# Side-chain swaps in a minibinder against a DUF3299 protein

The target was a DUF3299 domain-containing protein from Betaproteobacteria.

Target sequence: MRPALPSIAPISRRLLTGLALALLSLGALAQGSKAADYPEIQWEELVPRDWNPADSFRDLQHLAGLPDSDDRVQELYDRMRKVWDEAPTVPQLEGKAVKIPGFIVPLEGNANGLREFLLVPYFGACIHTPPPPANQIILVRSKTPLKGFETMSAVWVSGTLGRERKGSDMGVSGYSLQAARVVKYTGK

Starting binder sequence: GIDKLIKAILAMVEEVNEKTVEDAIDVLEEMIAEEDDEIMKALLENAKEEAEEFLEEVREAEAKGESIPYSVDVIRAFFPVFHYYRKVLAQ

Here is the predicted structure of the unmutated complex.
Amino acid sequence: MRPALPSIAPISRRLLTGLALALLSLGALAQGSKAADYPEIQWEELVPRDWNPADSFRDLQHLAGLPDSDDRVQELYDRMRKVWDEAPTVPQLEGKAVKIPGFIVPLEGNANGLREFLLVPYFGACIHTPPPPANQIILVRSKTPLKGFETMSAVWVSGTLGRERKGSDMGVSGYSLQAARVVKYTGK
Amino acid sequence: GIDKLIKAILAMVEEVNEKTVEDAIDVLEEMIAEEDDEIMKALLENAKEEAEEFLEEVREAEAKGESIPYSVDVIRAFFPVFHYYRKVLAQ
């Protein structure tokens, strides 16, 4: 009769199996919610490691031998602009879920709020200083209009990063981001 | 002024080393000392600070016998100086 403990064990095994399956189902639901995680990425990670912008200026050595003129300044400026606007992006970042902090430069919106803006890594970029390199500008698109955000608002942006080169009056962005969340930067 | 800065930048483009970076810093110091426009002076001081940080990277790399990566931040720091000169001072 005591060796009949195995017959109790089969009942206990069925109950345990049923509970384990229920717990696994609950765990699967919880794991599904983790798919929305947005790891932080640094602005420096947006720059290809093998990019050396100095290589793009080597054909300008003749400027050193010319007389002083505003044309020399203009030619160097135009090359800096071109090199910055053509700055390469990192192919491996296409489609990555990311979170990154920056400053807002508004582009498009309506009475309900801001729908499209540039995200830049430092205050005053594009407004008081020339645009950063294209690999340091993210075009952020929001399906939901954003209220309470203004020029140079500090924000965290979370979403899916893409490689998209696009010109605007405020600069050339090398990346885009489909925003899942935009929140004011408060040190969190 | 601006002529010397152009030459210093192009020398760094040709060869990045302790001397070419130090020469650029020396030019920036001269320009800061002579500059009356407060915005230009602030831009020159920022460019100098970035170049000084880069100089330390150059010294470290040279001491180790390593190749020197060209800093995006150094080129970026010069850009506002030329932008302001073109838009405001040179007209």

All structures here were computer models, and every effect on binding was predicted from them rather than measured.

## Round 1: I6T

Swapping I6 for threonine in the binder's first helix left the ranking about the same, and the starting design remained the parent. The isoleucine had rested against target V73 and L76. Threonine is smaller and more polar, so it might seem a poorer partner for those hydrophobic residues. However, the variant could not be placed reliably on the target, and the contacts did not explain the tie.

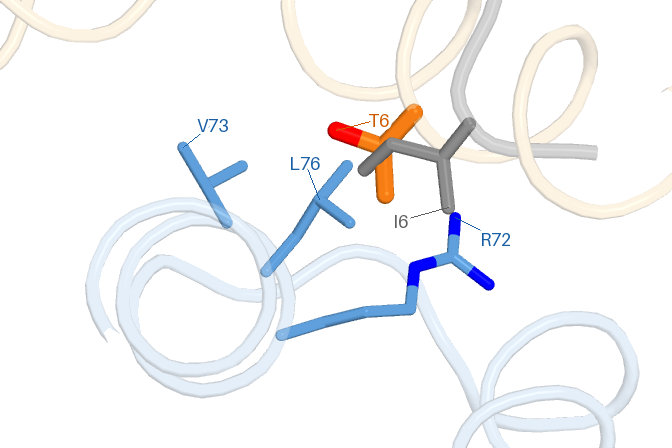
The I6T swap beside target R72, V73 and L76, with the old side chain in gray, the new one in orange and target residues in blue. Throughout, dashed lines are the polar contacts of just the one model drawn; the text counts only contacts that most of the models share.

## Round 2: P80E

With P80E in helix 4, the design was predicted to bind better and became the parent. The binder's proline had touched only target P130, whereas the glutamate lay against both T129 and P130. The binder also shifted, bringing its I75 against target A54.

Proline lacks the backbone NH that a helix uses for hydrogen bonding, so removing it may have helped as much as the longer reach did. No salt bridge appeared to suggest a role for the new charge.

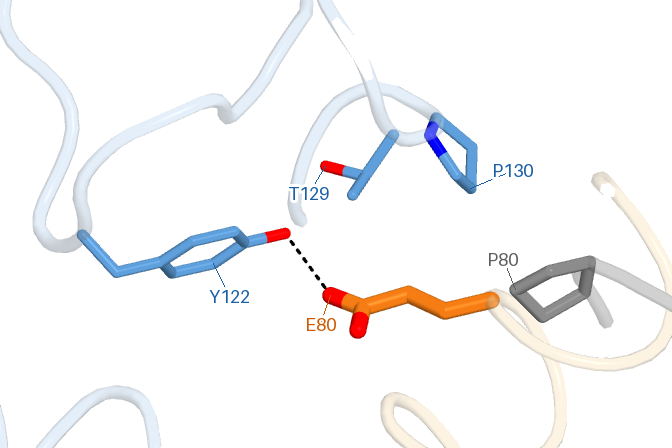
The P80E swap with target Y122, T129 and P130.

## Round 3: F79L and H83V

The paired helix 4 swaps F79L and H83V ranked far lower than the parent and were dropped. Binder F79 had nestled among target Y77, M80, R81, W84 and P130. One helical turn along, binder H83 had touched Y77 and P130 too, and had hydrogen-bonded to Y77.

The variant gave no dependable model of the complex. Leucine probably filled less of the space occupied by the phenyl ring, and a valine side chain cannot form a hydrogen bond, but the loss could not be assigned to either swap alone.

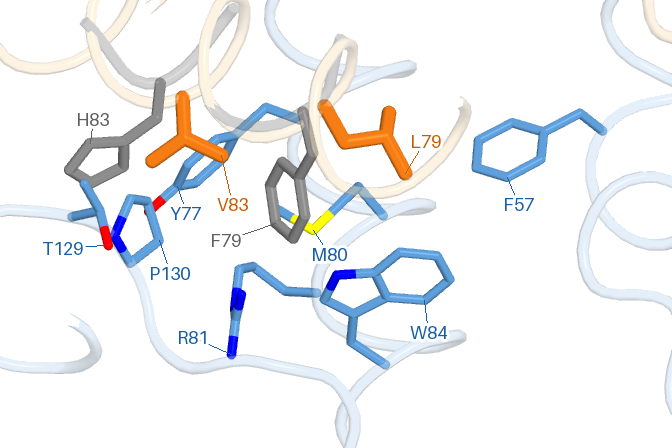
The F79L and H83V swaps among target residues including Y77, M80, R81, W84 and P130.

## Round 4: R76V

R76V, also in helix 4, was predicted to bind far worse, so the parent kept its arginine. That side chain had leaned on target Y122, while the valine variant's position on the target was uncertain. Arginine is long, favors helices and can lay its flat tip against an aromatic ring. Short, branched valine may have sacrificed both reach and helix stability.

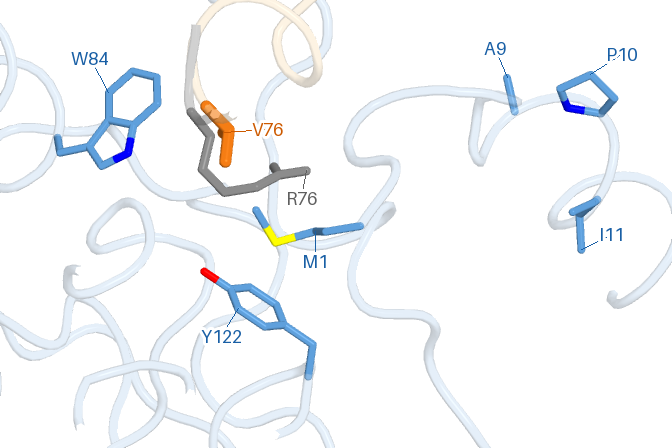
The R76V swap with target residues including W84 and Y122.

## Round 5: L10Y

Tyrosine in place of the binder's L10 ranked lower and was not kept. From helix 1, the leucine had fitted against target L60, Q61, L63 and A64, with a backbone hydrogen bond to Q61. The tyrosine retained only the contact with A64, and the binder moved on the target. A plausible reading was that the rigid ring could not settle where leucine had sat.

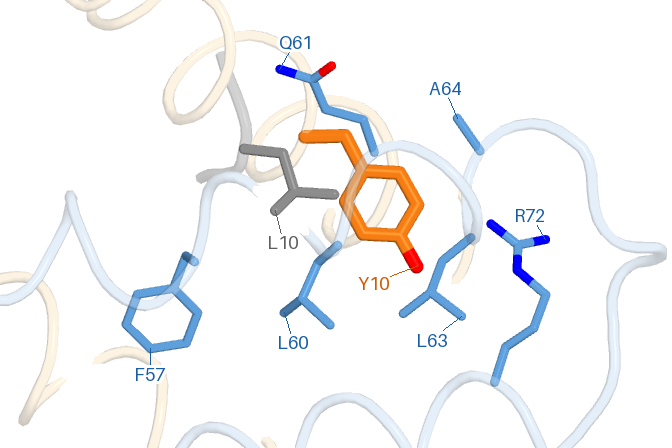
The L10Y swap with target residues including L60, Q61, L63 and A64.

## Round 6: N46W

The helix 3 swap N46W was predicted to bind worse, and the parent stood. The asparagine had made no consistent contact with the target, and the tryptophan variant yielded no trustworthy binding arrangement. The contacts therefore left this decline unexplained.

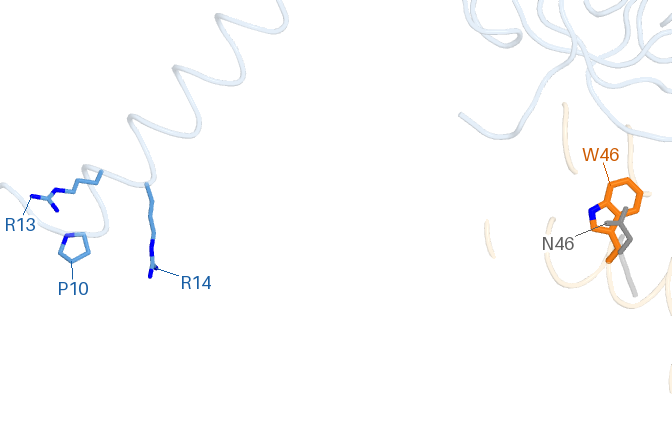
The N46W swap with target P10, R13 and R14.

## Round 7: P69F

P69F, in the binder loop before helix 4, ranked far lower and was discarded. The proline had no regular partner on the target, and where the variant would sit was unclear, so no specific lost contact accounted for the drop. Because proline restricts the backbone, it may have held the loop in a shape that positioned helix 4.

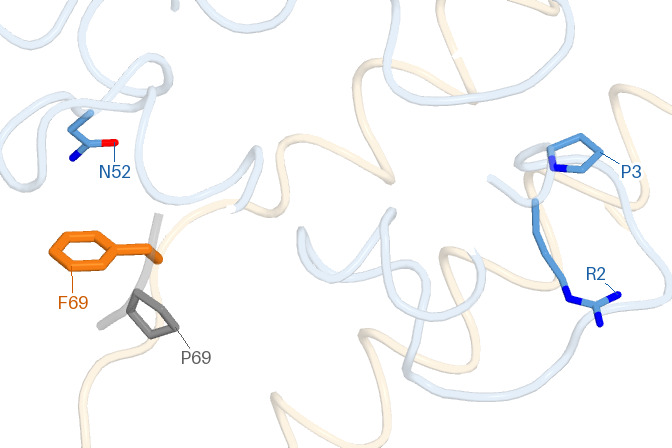
The P69F swap with target R2, P3 and N52.

## Round 8: E53H

Predicted binding was essentially unchanged by E53H in helix 3, and the swap was not carried forward. Although the binder's placement shifted, neither glutamate nor histidine engaged the target consistently. Removing a negative charge here apparently mattered little.

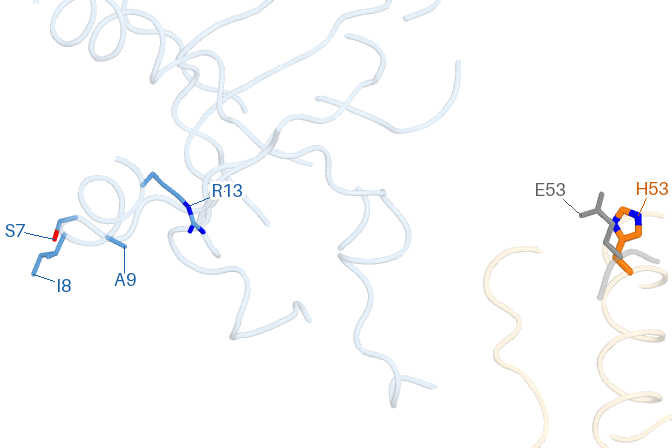
The E53H swap with target S7, I8, A9 and R13.

## Round 9: E49W

E49W, a turn earlier in helix 3, ranked about level with the parent, which was retained. Again the binder moved, and again neither side chain found a lasting partner. A large hydrophobic ring generally helps when it has a surface to bury against, and this position seemed to offer none.

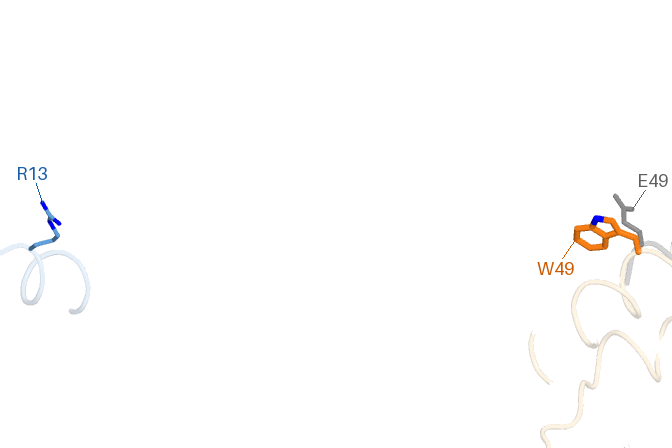
The E49W swap with target R13.

## Round 10: Y70L

The loop swap Y70L was predicted to bind far better, and this design became the parent. The binder's tyrosine had touched target M1 and N52, while the leucine sat against A54 instead. The binder also settled differently, so that its I6 gained contact with target R72 and its I75 with target F57.

The smaller side chain may have let helices 1 and 4 seat more snugly. On that reading, much of the benefit arose away from the swapped residue, which is a reason to inspect the whole interface after any change.

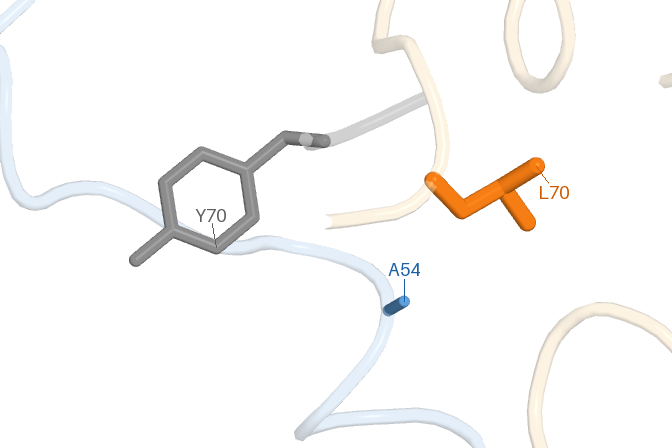
The Y70L swap beside target A54, with the old binder laid onto the new pose.

## Round 11: A90R

A90R, near the end of helix 4, made no clear difference to the ranking and was left out. Alanine had no persistent target contact, whereas arginine reached target D70 and formed a salt bridge. Binder I6 also picked up target V73. An exposed charge pair often gains little, because both partners give up water and freedom of motion to form it, and that may have been the case here.

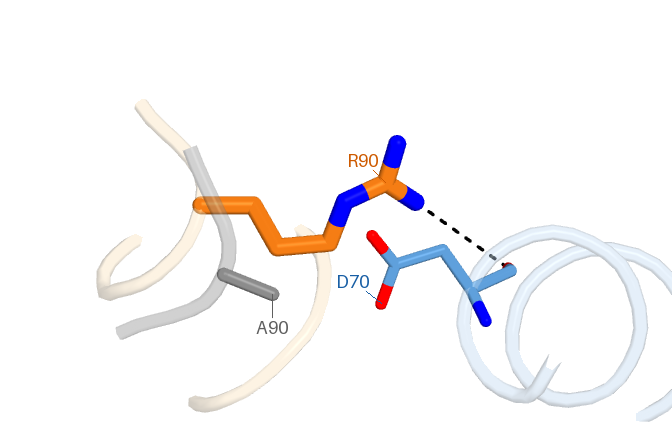
The A90R swap with target D70.

## Round 12: L10Q

With L10Q in helix 1, the design was predicted to bind worse, so leucine stayed. It had packed against target L60, L63 and A64 and made a backbone hydrogen bond to Q61. Glutamine replaced all of this with a hydrogen bond to the backbone of target L60.

Elsewhere, binder K7 lost target A64, binder V13 gained target A54, and binder D3 no longer sat near the like charge of target D68. Those last two changes looked favorable, but together with the new hydrogen bond they apparently did not repay the lost packing.

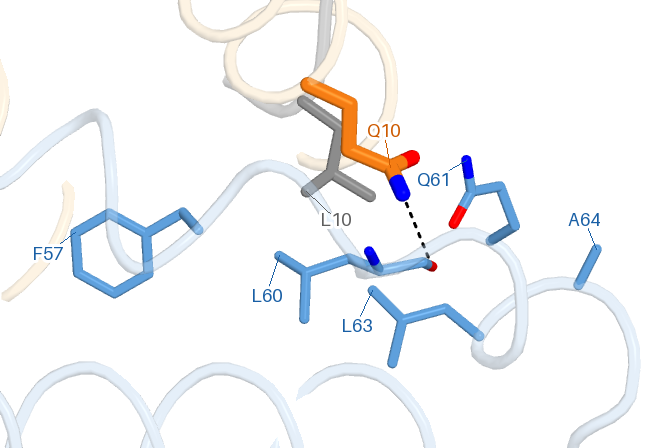
The L10Q swap with target F57, L60, Q61, L63 and A64.

## Round 13: I9F and R86V

Combining I9F in helix 1 with R86V in helix 4 gave a design that ranked higher, and both swaps passed into the parent. Binder I9 had only grazed target L76 and M80, but phenylalanine pressed against both and reached F57 as well. Binder R86 had lain along target Q74 and Y77, hydrogen-bonding to Q74. Valine gave up that bond, kept both neighbors and added V73.

Binder I6 also gained target V73, and binder K87 gained target Y77. Both swaps plausibly improved coverage of a largely hydrophobic surface, although neither was tried alone to establish its share.

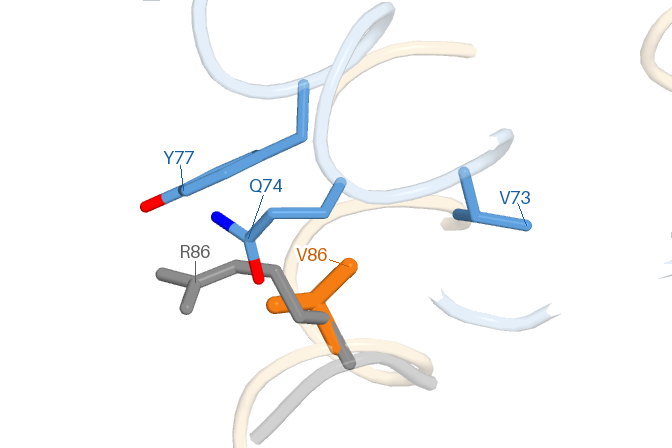
The R86V swap with target V73, Q74 and Y77.

## Round 14: L10K and E80A

Together, L10K and E80A ranked about the same as the parent and were not adopted. Binder L10 had contacted target L60, Q61, L63 and A64, but lysine kept only L60 and lost the backbone hydrogen bond to Q61. Binder E80 had rested on target T129 and P130, while alanine merely brushed P130. Binder K7 lost target A64, and binder D3 left the like-charged target D68 for S69.

The thinner contacts did not readily explain a tie. Relief of charge repulsion may have offset some loss, though similar relief had not rescued L10Q. Lysine's long hydrocarbon stem might have partly stood in for leucine, and alanine, like glutamate, suits a helix better than proline does. The pairing left these possibilities unresolved.

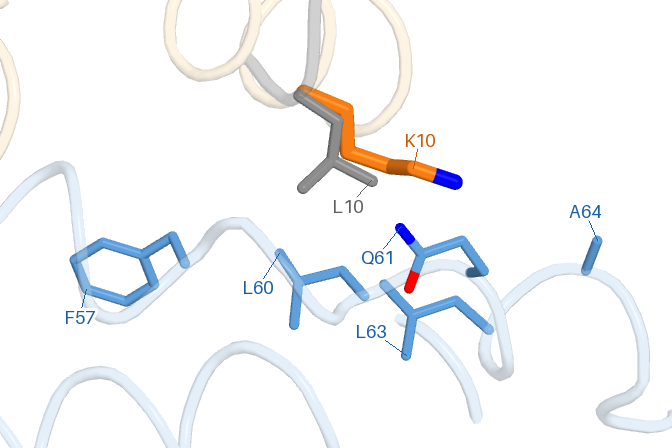
The L10K swap with target F57, L60, Q61, L63 and A64.

## Round 15: E14T and I75F

The design carrying E14T in helix 1 and I75F in helix 4 was predicted to bind far worse and was set aside. Binder E14 had made a backbone hydrogen bond to target R58, whereas threonine touched and hydrogen-bonded to Q61. Binder I75 had fitted against target P53, A54, F57 and W84. Phenylalanine lost A54 from that group and added M80 and V83.

Although binder V13 gained target A54, it lost its backbone hydrogen bond to R58. Binder L10 lost both its contact with target L60 and its backbone bond to Q61. The larger ring may have wedged the surfaces apart, or threonine may have disturbed helix 1, and either swap or both could have caused the drop.

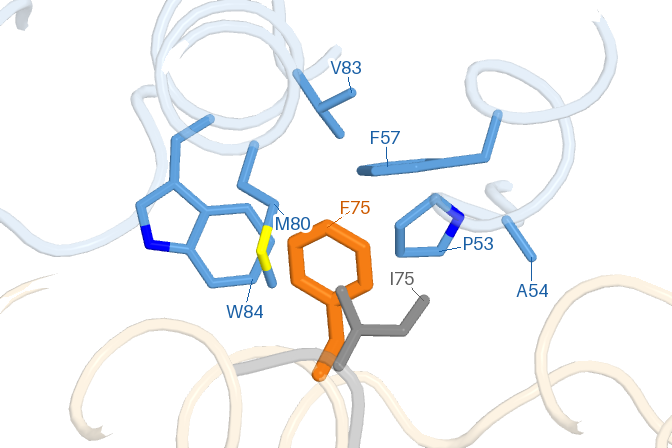
The I75F swap with target P53, A54, F57, M80, V83 and W84.

## The resulting design

The best design overall was the parent from round 13, which carried I9F, Y70L, P80E and R86V. It ranked far higher than the starting binder, and its interface was modelled with confidence.

Final binder sequence: GIDKLIKAFLAMVEEVNEKTVEDAIDVLEEMIAEEDDEIMKALLENAKEEAEEFLEEVREAEAKGESIPLSVDVIRAFFEVFHYYVKVLAQ

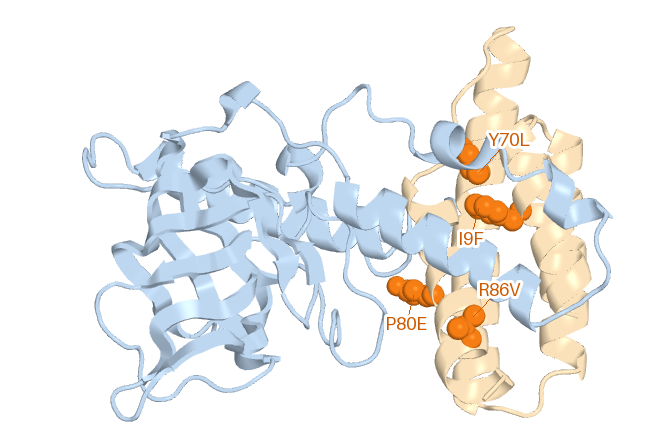
The whole final complex, with the target in pale blue, the binder in pale orange and the side chains that differ from the start as orange spheres.

## What this target wants from a binder

The predictions favored a largely hydrophobic face built from binder helices 1 and 4. On helix 4, aromatic F79 sat among target Y77, M80 and W84, with binder H83 hydrogen-bonding to Y77. Binder I75 covered target P53, A54, F57 and W84, and the long binder R76 lay against W84 in the final model. On helix 1, binder I6 met target V73 and L76, while L10 fitted the target stretch from L60 to A64. Leucine there outranked tyrosine and glutamine, and lysine was tolerated in its only test, alongside E80A.

Around that core, the models preferred leucine to tyrosine at binder position 70, and a helix-friendly residue such as glutamate to proline at 80. They also favored phenylalanine at 9 together with valine at 86, facing target residues that included F57, V73, L76 and M80.

The predictions argued against shortening binder R76 to valine, shrinking F79 and H83 together, combining E14T with I75F, or making the aromatic swaps P69F and N46W. Little came of swaps at binder positions 49 and 53, or of an added salt bridge from position 90. Overall, they favored nonpolar side chains sized to the target's surface over added bulk or extra polar bonds.